# Substitutions in a nanobody designed against Death-on-curing protein

The target is Death-on-curing protein from Trichococcus: MNYLTEEQLIQINARIIQKFTPQEIIGVREKEGLNAVVEAPKATAFGEDAYPTIFDKAAVLLLGIAGKQLFQNANKRTAIAATDIFLHINGYTATWEHDEYIAFVMDVVQRSEETTNDFDELKQDTSAKLQEKYKTKN

The starting binder is a nanobody, numbered sequentially along its chain: QVQLQESGGGLVQPGGSLRLSCAASGFTIIDYPFRWYRQAPGEEREFVAFIYVKFDITNYADSVKGRFTISRDNGKNTLYLQMNSLKPEDTAVYFCVAEGPGGRESWGQGTQVTVSS

Folding the sequences together gives this model.
């Protein structure tokens, strides 16, 4: 299992800003939160993975980045890119168009902001959708 | 359309080095993920290295980590695989693979690397 590092998340955020919104400030806003998001997919309970499938891990990563203000700017766009990259470095490729993926993430984030939603339900929905739309090529 | 052409393979002694190239046409290397795979006779393809140029993200198989380095020349639209400290176990056909729009993969023809005394 290949996990993204804090340094890689910072790099992804910086590249997004440089390419699309170069006037925005690049920087980490919440250092402890950044560490927590990177470590969350690796979490164990009672000697077993808290997030047993790669899609559970990807969903936790997506929601953790998108739902927090870890960076000065581009948190949602960073979540979109980082989750896709995480799946790719673990041998998965997307079967949906990129615009479909962006729309799905924006809907998930909006749902998380509109209510005090059950995190587990939203994570499960996200995991299931990612599993439907990503496949391994071997 | 999208085309990949590998080169730089050959015969080298153990401990030697080779640099493989993957020249891309029909799209820019910046916008898409790329992988190097290898396949020895009678074996399944094995992941070697990954690059997403846009984000400057690389990843390597444990078997090559520290010995192989993926790099690029955006001006030539070309990726490279620098292979150092080569071992007989590295003998294989090496493939460059791009993930294009809609998740479709484009494969090069492969280049043979042989590590032998």
């Amino acid at each position: 299992m290949n996990y993204l590092t804090e340094e890689q998340l910072i790099q992804i955020n910086a590249r997004i800003i440089q390419k699309f919104t170069p006037q925005e400030i690049i920087g980490v806003r919440e250092k402890e939160g950044l560490n927590a998001v990177v470590e969350a997919p690796k979490a164990t309970a009672f000697g077993e993975d808290a997030y047993p499938t790669i899609f559970d891990k990807a969903a936790v990563l997506l929601l953790g980045i998108a739902g927090k203000q870890l960076f000065q700017n581009a948190n949602k766009r960073t979540a979109i890119a980082a989750t896709d990259i995480f799946l790719h470095i673990n041998g998965y490729t997307a079967t949906w168009e990129h615009d479909e993926y962006i729309a799905f993430v924006m809907d998930v984030v909006q749902r998380s902001e509109e209510t005090t939603n059950d995190f587990d339900e939203l994570k499960q929905d996200t995991s299931a959708k990612l599993q439907e739309k990503y496949k391994t090529k071997n | 359309q999208v085309q990949l052409q590998e080169s730089g393979g050959g015969l080298v002694q153990p401990g030697g080095s080779l640099r493989l190239s993957c020249a891309a046409s029909g799209f820019t290397i910046i916008d898409y993920p790329f992988r190097w795979y290898r396949q020895a006779p009678g074996e399944e393809r094995e992941f070697v290295a990954f690059i997403y140029v846009k984000f400057d993200i690389t990843n390597y198989a444990d078997s090559v980590k520290g010995r192989f380095t993926i790099s690029r020349d955006n001006g030539k639209n070309t990726l490279y695989l620098q292979m150092n400290s080569l071992k007989p176990e590295d003998t294989a056909v090496y493939f460059c693979v791009a993930e294009g729009p809609g998740g479709r993969e484009s494969w090069g023809q492969g280049t043979q690397v042989t590590v032998s005394s």

All the structures and binding changes described here are computational predictions, not experimental observations.

Round 1. We begin with G100R in the binder's CDR3, where the glycine makes no lasting contact with the target. Next to the starting design, the G100R variant is predicted to bind far better. The arginine finds no steady partner either, so direct contacts do not explain the gain. Replacing a flexible glycine may help the loop hold a useful shape, but that is conjecture. G100R is carried forward, and this design becomes the reference, against which the next variant is judged.

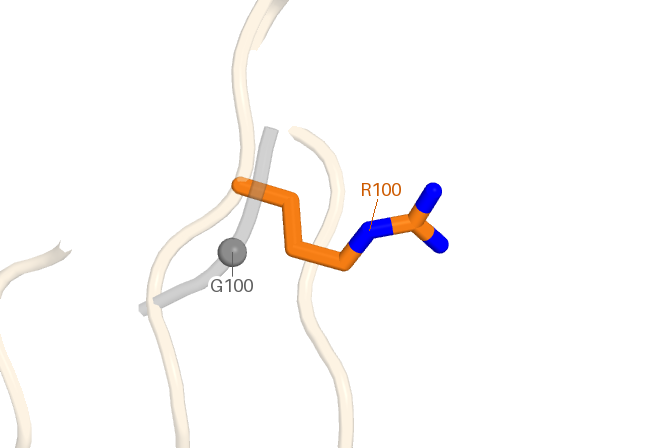
G100R, with no target residue near enough to draw; in the close-ups the old side chain is gray, the new one orange and target residues blue. In every panel, a dashed line is a polar contact in that particular model; the text goes by what most predictions agree on, which may be fewer bonds.

Round 2. R35N and I57S come together. In CDR1, R35 hydrogen bonds to the backbone of the target's H88 and Y92, while I57 in CDR2 rests against the target's helical residues Q8, I12 and I85. Introduced into this binder, the pair is a large setback for predicted binding. The variant has no reliable placement on the target, so there are no new contacts to read. Asparagine has less reach than arginine and serine offers little hydrophobic surface, but we cannot say which matters. The reference stays.

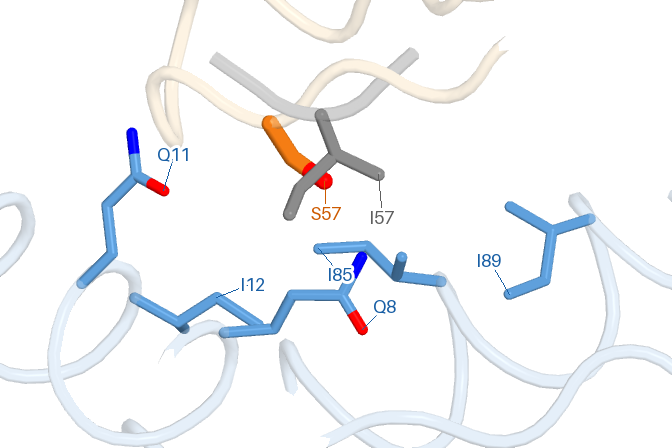
I57S, with target residues Q8, Q11, I12, I85 and I89.

Round 3. G102N adds a side chain to a CDR3 glycine that only grazes the target from A94 to E97. The variant's predicted affinity decreases. N102 does hydrogen bond to E97, and the binder's D56 comes against the target's R15, but the binder's K54 loses its backbone hydrogen bond to R15. An exposed hydrogen bond often earns little because water competes for it, and glycine may let the loop lie more comfortably here. We keep G102.

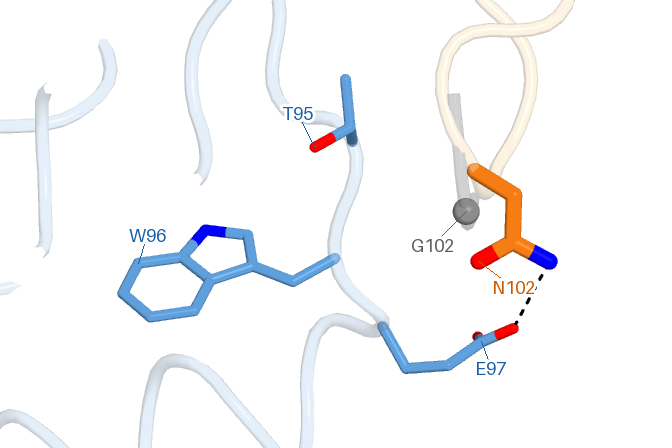
G102N, with target residues T95, W96 and E97.

Round 4. N59D puts a charge on a CDR2 residue that touches the target's I89 and hydrogen bonds to its backbone. In the model, N59D seems to diminish affinity sharply, and no dependable bound structure emerges. Aspartate is almost the same shape as asparagine, which points to chemistry as the cause. It lacks the amide's hydrogen bond donor and would probably set a negative charge beside a backbone carbonyl. N59 stays.

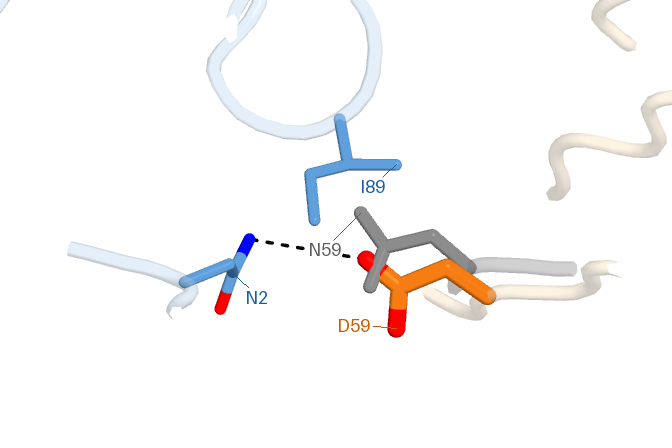
N59D, with target residues N2 and I89.

Round 5. This round combines F55L in CDR2 with R104Q in CDR3. F55 lies across a hydrophobic patch formed by the target's I12, I16, A81 and I85, with a backbone hydrogen bond to Q11, and R104 forms a salt bridge with the target's E97. Introduce both and what you get is a steep decline in predicted binding. L55 touches only R15 and I16, and Q104 has no stable partner. CDR2 rearranges its contacts, gaining a hydrogen bond from Y52 to the target's D84 but losing those from the K54 and D56 backbone. Either the poorly covered patch or the missing salt bridge could be costly, and neither substitution is kept.

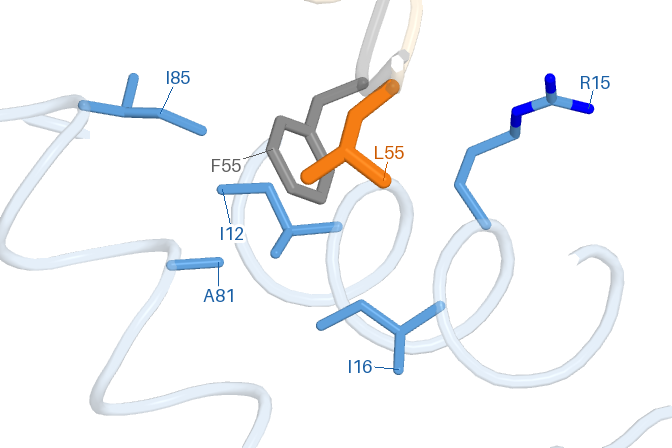
F55L, with target residues I12, R15, I16, A81 and I85.

Round 6. R104E reverses the charge of the binder residue that pairs with the target's E97. Next to the reference, the R104E variant is predicted to bind worse. The glutamate makes no persistent contact, and the rest of the interface is unchanged. The simplest reading is that the salt bridge is worth having, and an acid cannot supply it. R104 remains.

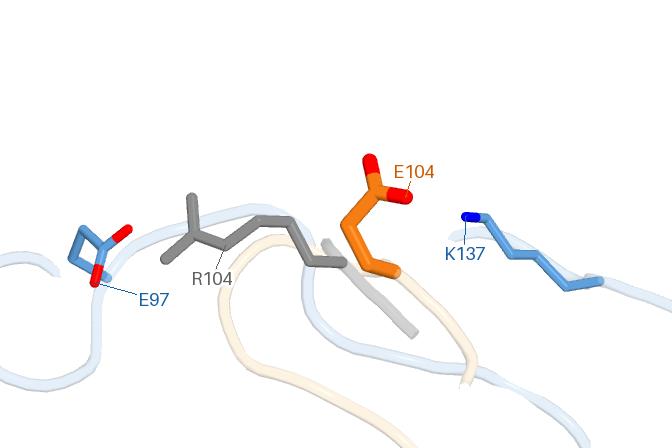
R104E, with target residues E97 and K137.

Round 7. N59Y places an aromatic ring where the binder's asparagine hydrogen bonds to the backbone of the target's I89. Introduced into this binder, it is a major setback for computed binding. Y59 still touches I89 and reaches the target's N2, to which it hydrogen bonds. But the bond to the I89 backbone is gone, as is the one from the binder's E99 to the target's H88. The new contacts apparently cannot replace a small, well placed amide, so the reference holds.

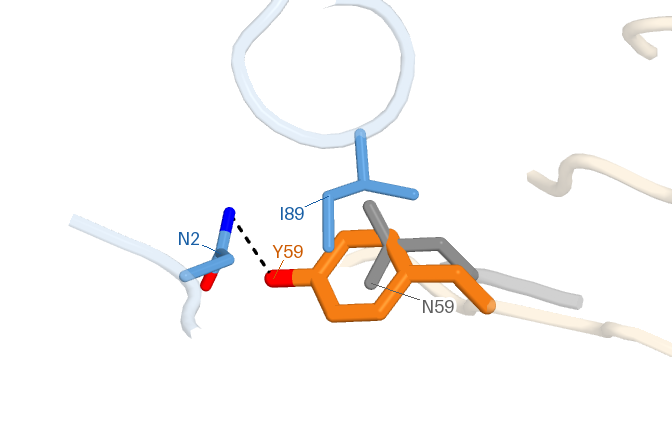
N59Y, with target residues N2 and I89.

Round 8. I57Q makes a polar residue of the CDR2 isoleucine that sits against the target's Q8, I12 and I85. The variant's expected affinity falls. Q57 keeps those neighbours and adds hydrogen bonds to Q8 and Q11, while the binder's K54 picks up the target's F20. However, the binder's F55 and D56 both lose their backbone hydrogen bonds to Q11. Glutamine may be displacing the loop's own hold on Q11, and it is a poorer match for the target's isoleucines. We stay with I57.

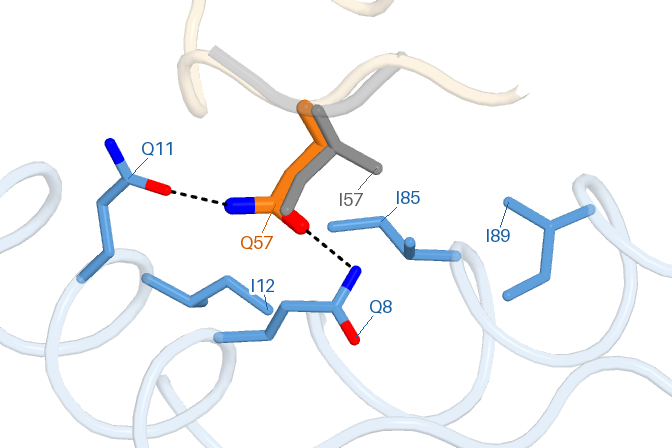
I57Q, with target residues Q8, Q11, I12, I85 and I89.

Round 9. I57L swaps the same isoleucine, with its contacts to Q8, I12 and I85, for its isomer. I57L seems to diminish predicted affinity greatly, and the model cannot settle on a bound arrangement. Since leucine is similarly hydrophobic, shape is the likely issue. Isoleucine branches next to the backbone, which may both fit this surface and steady the strand, and none of the replacements tried shares that feature. The reference is unchanged.

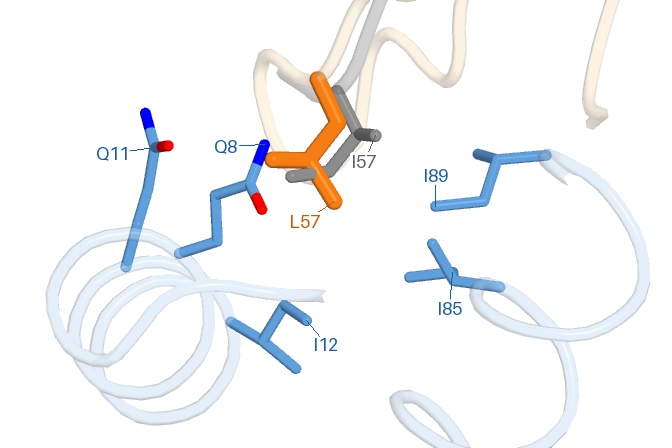
I57L, with target residues Q8, Q11, I12, I85 and I89.

Round 10. N59D returns, now with R104N, altering the binder residues that bond to the target's I89 backbone and to E97. Introduce the two and the model gives a large decline in binding, with no trustworthy structure of the complex. N59D did as much by itself, so we learn little about R104N except that it offers no rescue. Both are dropped.

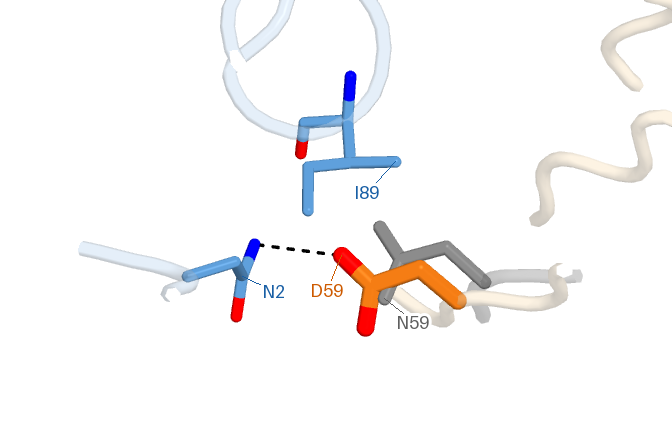
N59D, with target residues N2 and I89.

Round 11. R104N now comes alone, putting a short, neutral amide in place of the arginine paired with the target's E97. Next to the reference, this variant is expected to bind worse. N104 has no lasting target contact, and a new contact between the binder's D56 and the target's R15 does not compensate. Since neutral and acidic replacements both lose ground, the likely cause is loss of the salt bridge itself, more than repulsion. We retain R104.

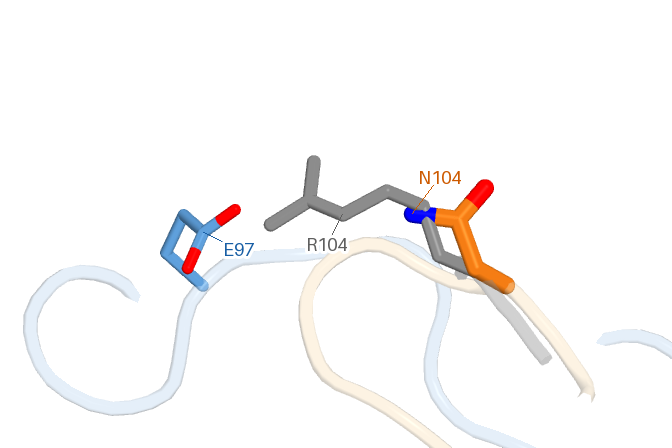
R104N, with target residue E97.

Round 12. E99Y changes a CDR3 glutamate that lies against the target's H88 and T93 and hydrogen bonds to H88 and the A94 backbone. Introduced into this binder, E99Y is an improvement for predicted binding. The tyrosine gives up those hydrogen bonds but keeps both packing contacts. Elsewhere, the binder's R35 gains a hydrogen bond to H88, its P101 meets the target's H98, and its D56 meets R15. A broad ring probably covers this surface at a lower desolvation cost than a carboxylate. E99Y joins G100R in the reference.

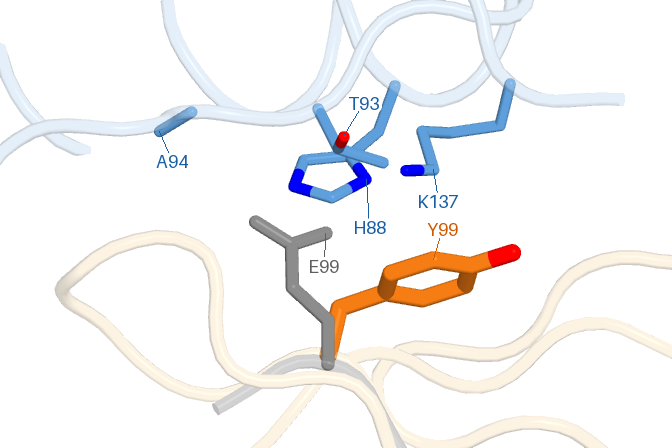
E99Y, with target residues H88, T93, A94 and K137.

Round 13. N59P puts proline at the CDR2 position that touches the target's I89 and bonds to its backbone. The variant's computed affinity drops substantially. P59 still contacts I89 but has no hydrogen bond to offer, and it may also strain the binder's strand. Aspartate, tyrosine and proline have all fared badly here, which suggests that the amide's bond to the target backbone is the important feature. N59 is kept.

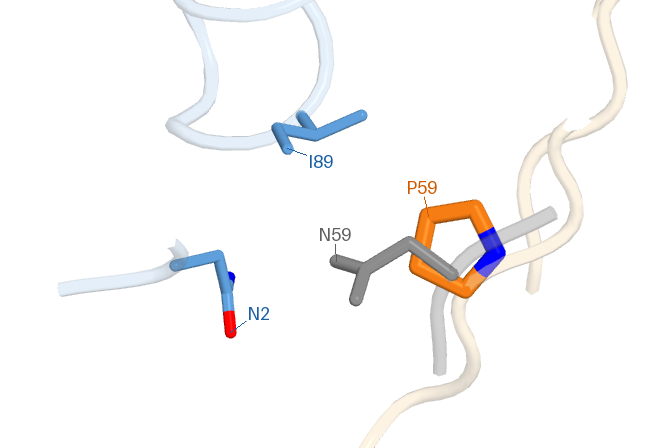
N59P, with target residues N2 and I89.

Round 14. Y99S and G102Y are both in CDR3. Y99 covers the target's H88 and T93, and in the current reference G102 makes a main-chain hydrogen bond with the backbone of the target's W96. Together they seem to diminish modelled affinity severely. S99 only brushes T93, and Y102 trades the W96 bond for packing and a hydrogen bond with E97. The binder's R35 also loses its bonds to H88 and the Y92 backbone, and N59 its packing against I89, though T58 gains a backbone bond to the target's Q8. Removing one ring and adding the other could each be harmful, and we cannot separate them. The reference stands.

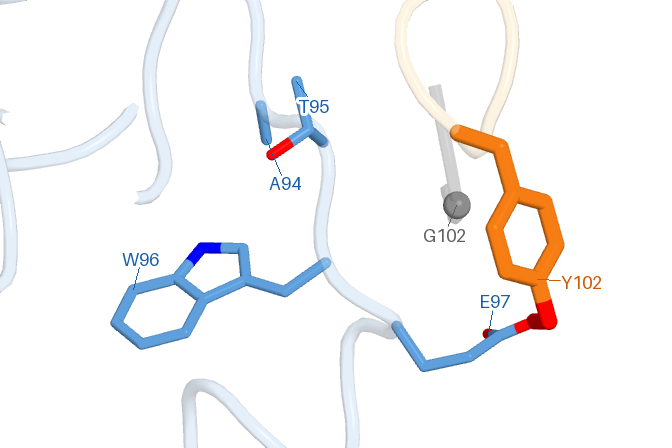
G102Y, with target residues A94, T95, W96 and E97.

Round 15. I30T in CDR1 comes with K54M in CDR2. I30 has no regular target contact, and K54 hydrogen bonds to the target's R15 through its backbone. Introduce this pair and what you get is an improvement in predicted binding. M54 keeps that bond and settles against the target's K19 and F20, while T30 just skims K19 and the binder's D56 loses its packing against R15. Methionine plausibly suits the F20 ring and removes a positive charge near R15 and K19, but neither substitution is tested alone, so the credit belongs to the pair. Both enter the reference.

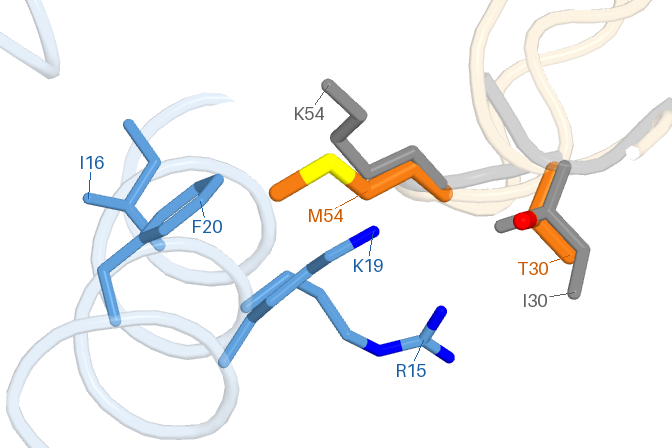
K54M and I30T, with target residues R15, I16, K19 and F20.

Round 16. F55M replaces the CDR2 ring that spans the target's I12, I16, A81 and I85 with a flexible hydrophobic chain. Next to the reference, the F55M variant is predicted to bind far worse. M55 preserves the backbone bond to Q11 and most of the packing, but no longer reaches A81. Leucine also missed A81 in round 5, so the patch appears to need the breadth and rigidity of the ring. F55 stays.

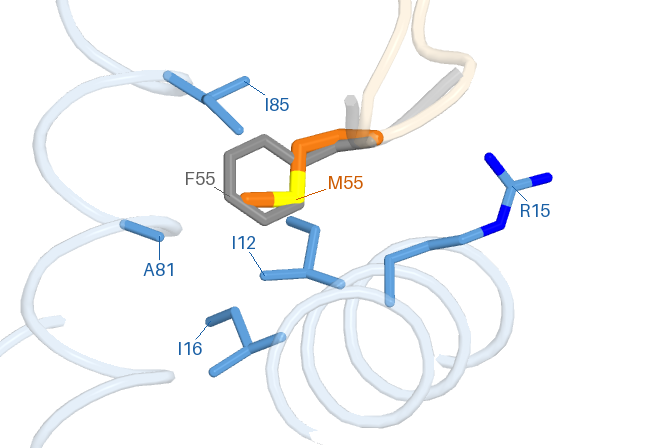
F55M, with target residues I12, R15, I16, A81 and I85.

Round 17. G103H adds a ring at a CDR3 glycine in only light contact with the target's A94 and T95. Introduced into this binder, G103H is a serious setback for predicted binding. The histidine finds no steady partner. The binder's Y99 and P101 lose contact with the target's K137 and H98, respectively, and the more distant D56 loses its salt bridge to R15. Glycine probably permits a loop shape that positions its neighbours, and we keep it.

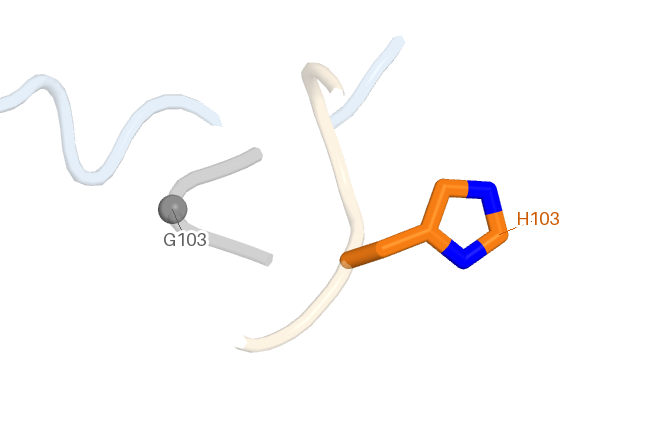
G103H, with the old binder laid onto the new pose and no target residue near enough to draw.

Round 18. P33G and R35S shrink two CDR1 residues. P33 rests against the target's H88, and R35 hydrogen bonds to H88 and to the backbone at H88 and Y92. The variant's predicted affinity is roughly maintained. G33 has no stable contact, S35 only grazes the target's K137, and the binder shifts position. Its Y37 and F47 now meet K137 and its M54 lies against R15, while the contacts from D56 to Q11, N59 to the I89 backbone and Y99 to T93 are lost. The new packing may offset the losses, so R35 looks dispensable in this altered pose. With no gain, the reference stays.

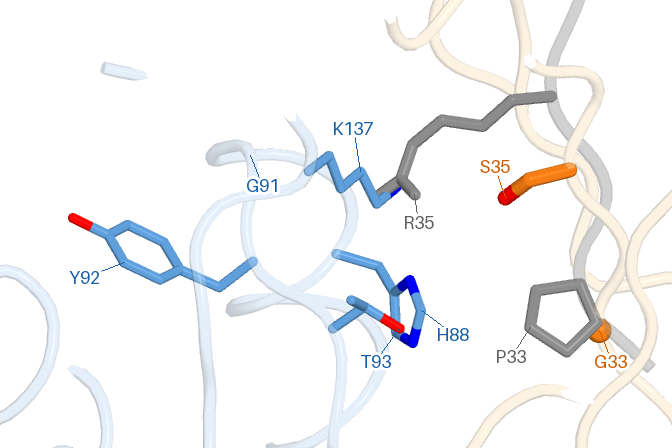
R35S and P33G, with target residues H88, G91, Y92, T93 and K137.

The best design comes from round 15 and carries I30T, K54M, E99Y and G100R. It is predicted to bind far better than the start, with a confidently modelled interface, and its sequence is: QVQLQESGGGLVQPGGSLRLSCAASGFTITDYPFRWYRQAPGEEREFVAFIYVMFDITNYADSVKGRFTISRDNGKNTLYLQMNSLKPEDTAVYFCVAYRPGGRESWGQGTQVTVSS

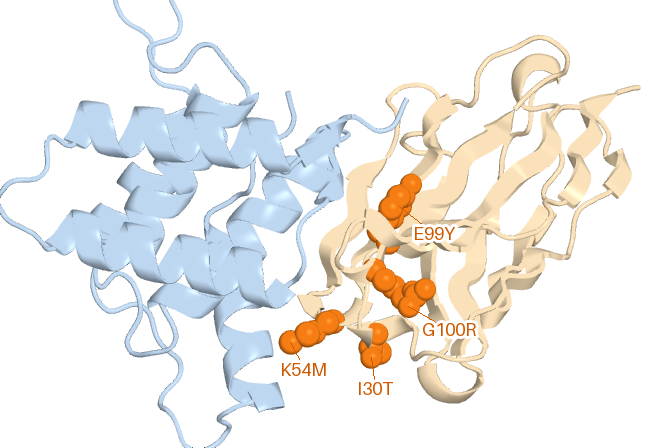
The whole final complex, with the target pale blue, the binder pale orange and the side chains that differ from the start as orange spheres.

For this target, the predictions favor a CDR2 closely fitted to the helices. That means an aromatic F55 over the target's I12, I16, A81 and I85, a beta-branched I57 against Q8, I12 and I85, and the amide of N59 at the I89 backbone. They also favor M54 beside the target's K19 and F20, though only tested together with T30. In CDR3 they favor a ring at 99 over the target's H88 and T93, a long positive side chain at 104 for E97, and arginine at 100 for reasons the contacts leave open. The binder's P33 and R35 hold H88 in this pose, although a shifted pose does about as well in the model without them.

The predictions argue against bulk at the binder's G102 and G103, against an acid, ring or proline at 59, and against even conservative hydrophobic swaps at 55 and 57. They also advise against counting a new side-chain hydrogen bond as a gain when it comes at the cost of an existing backbone bond.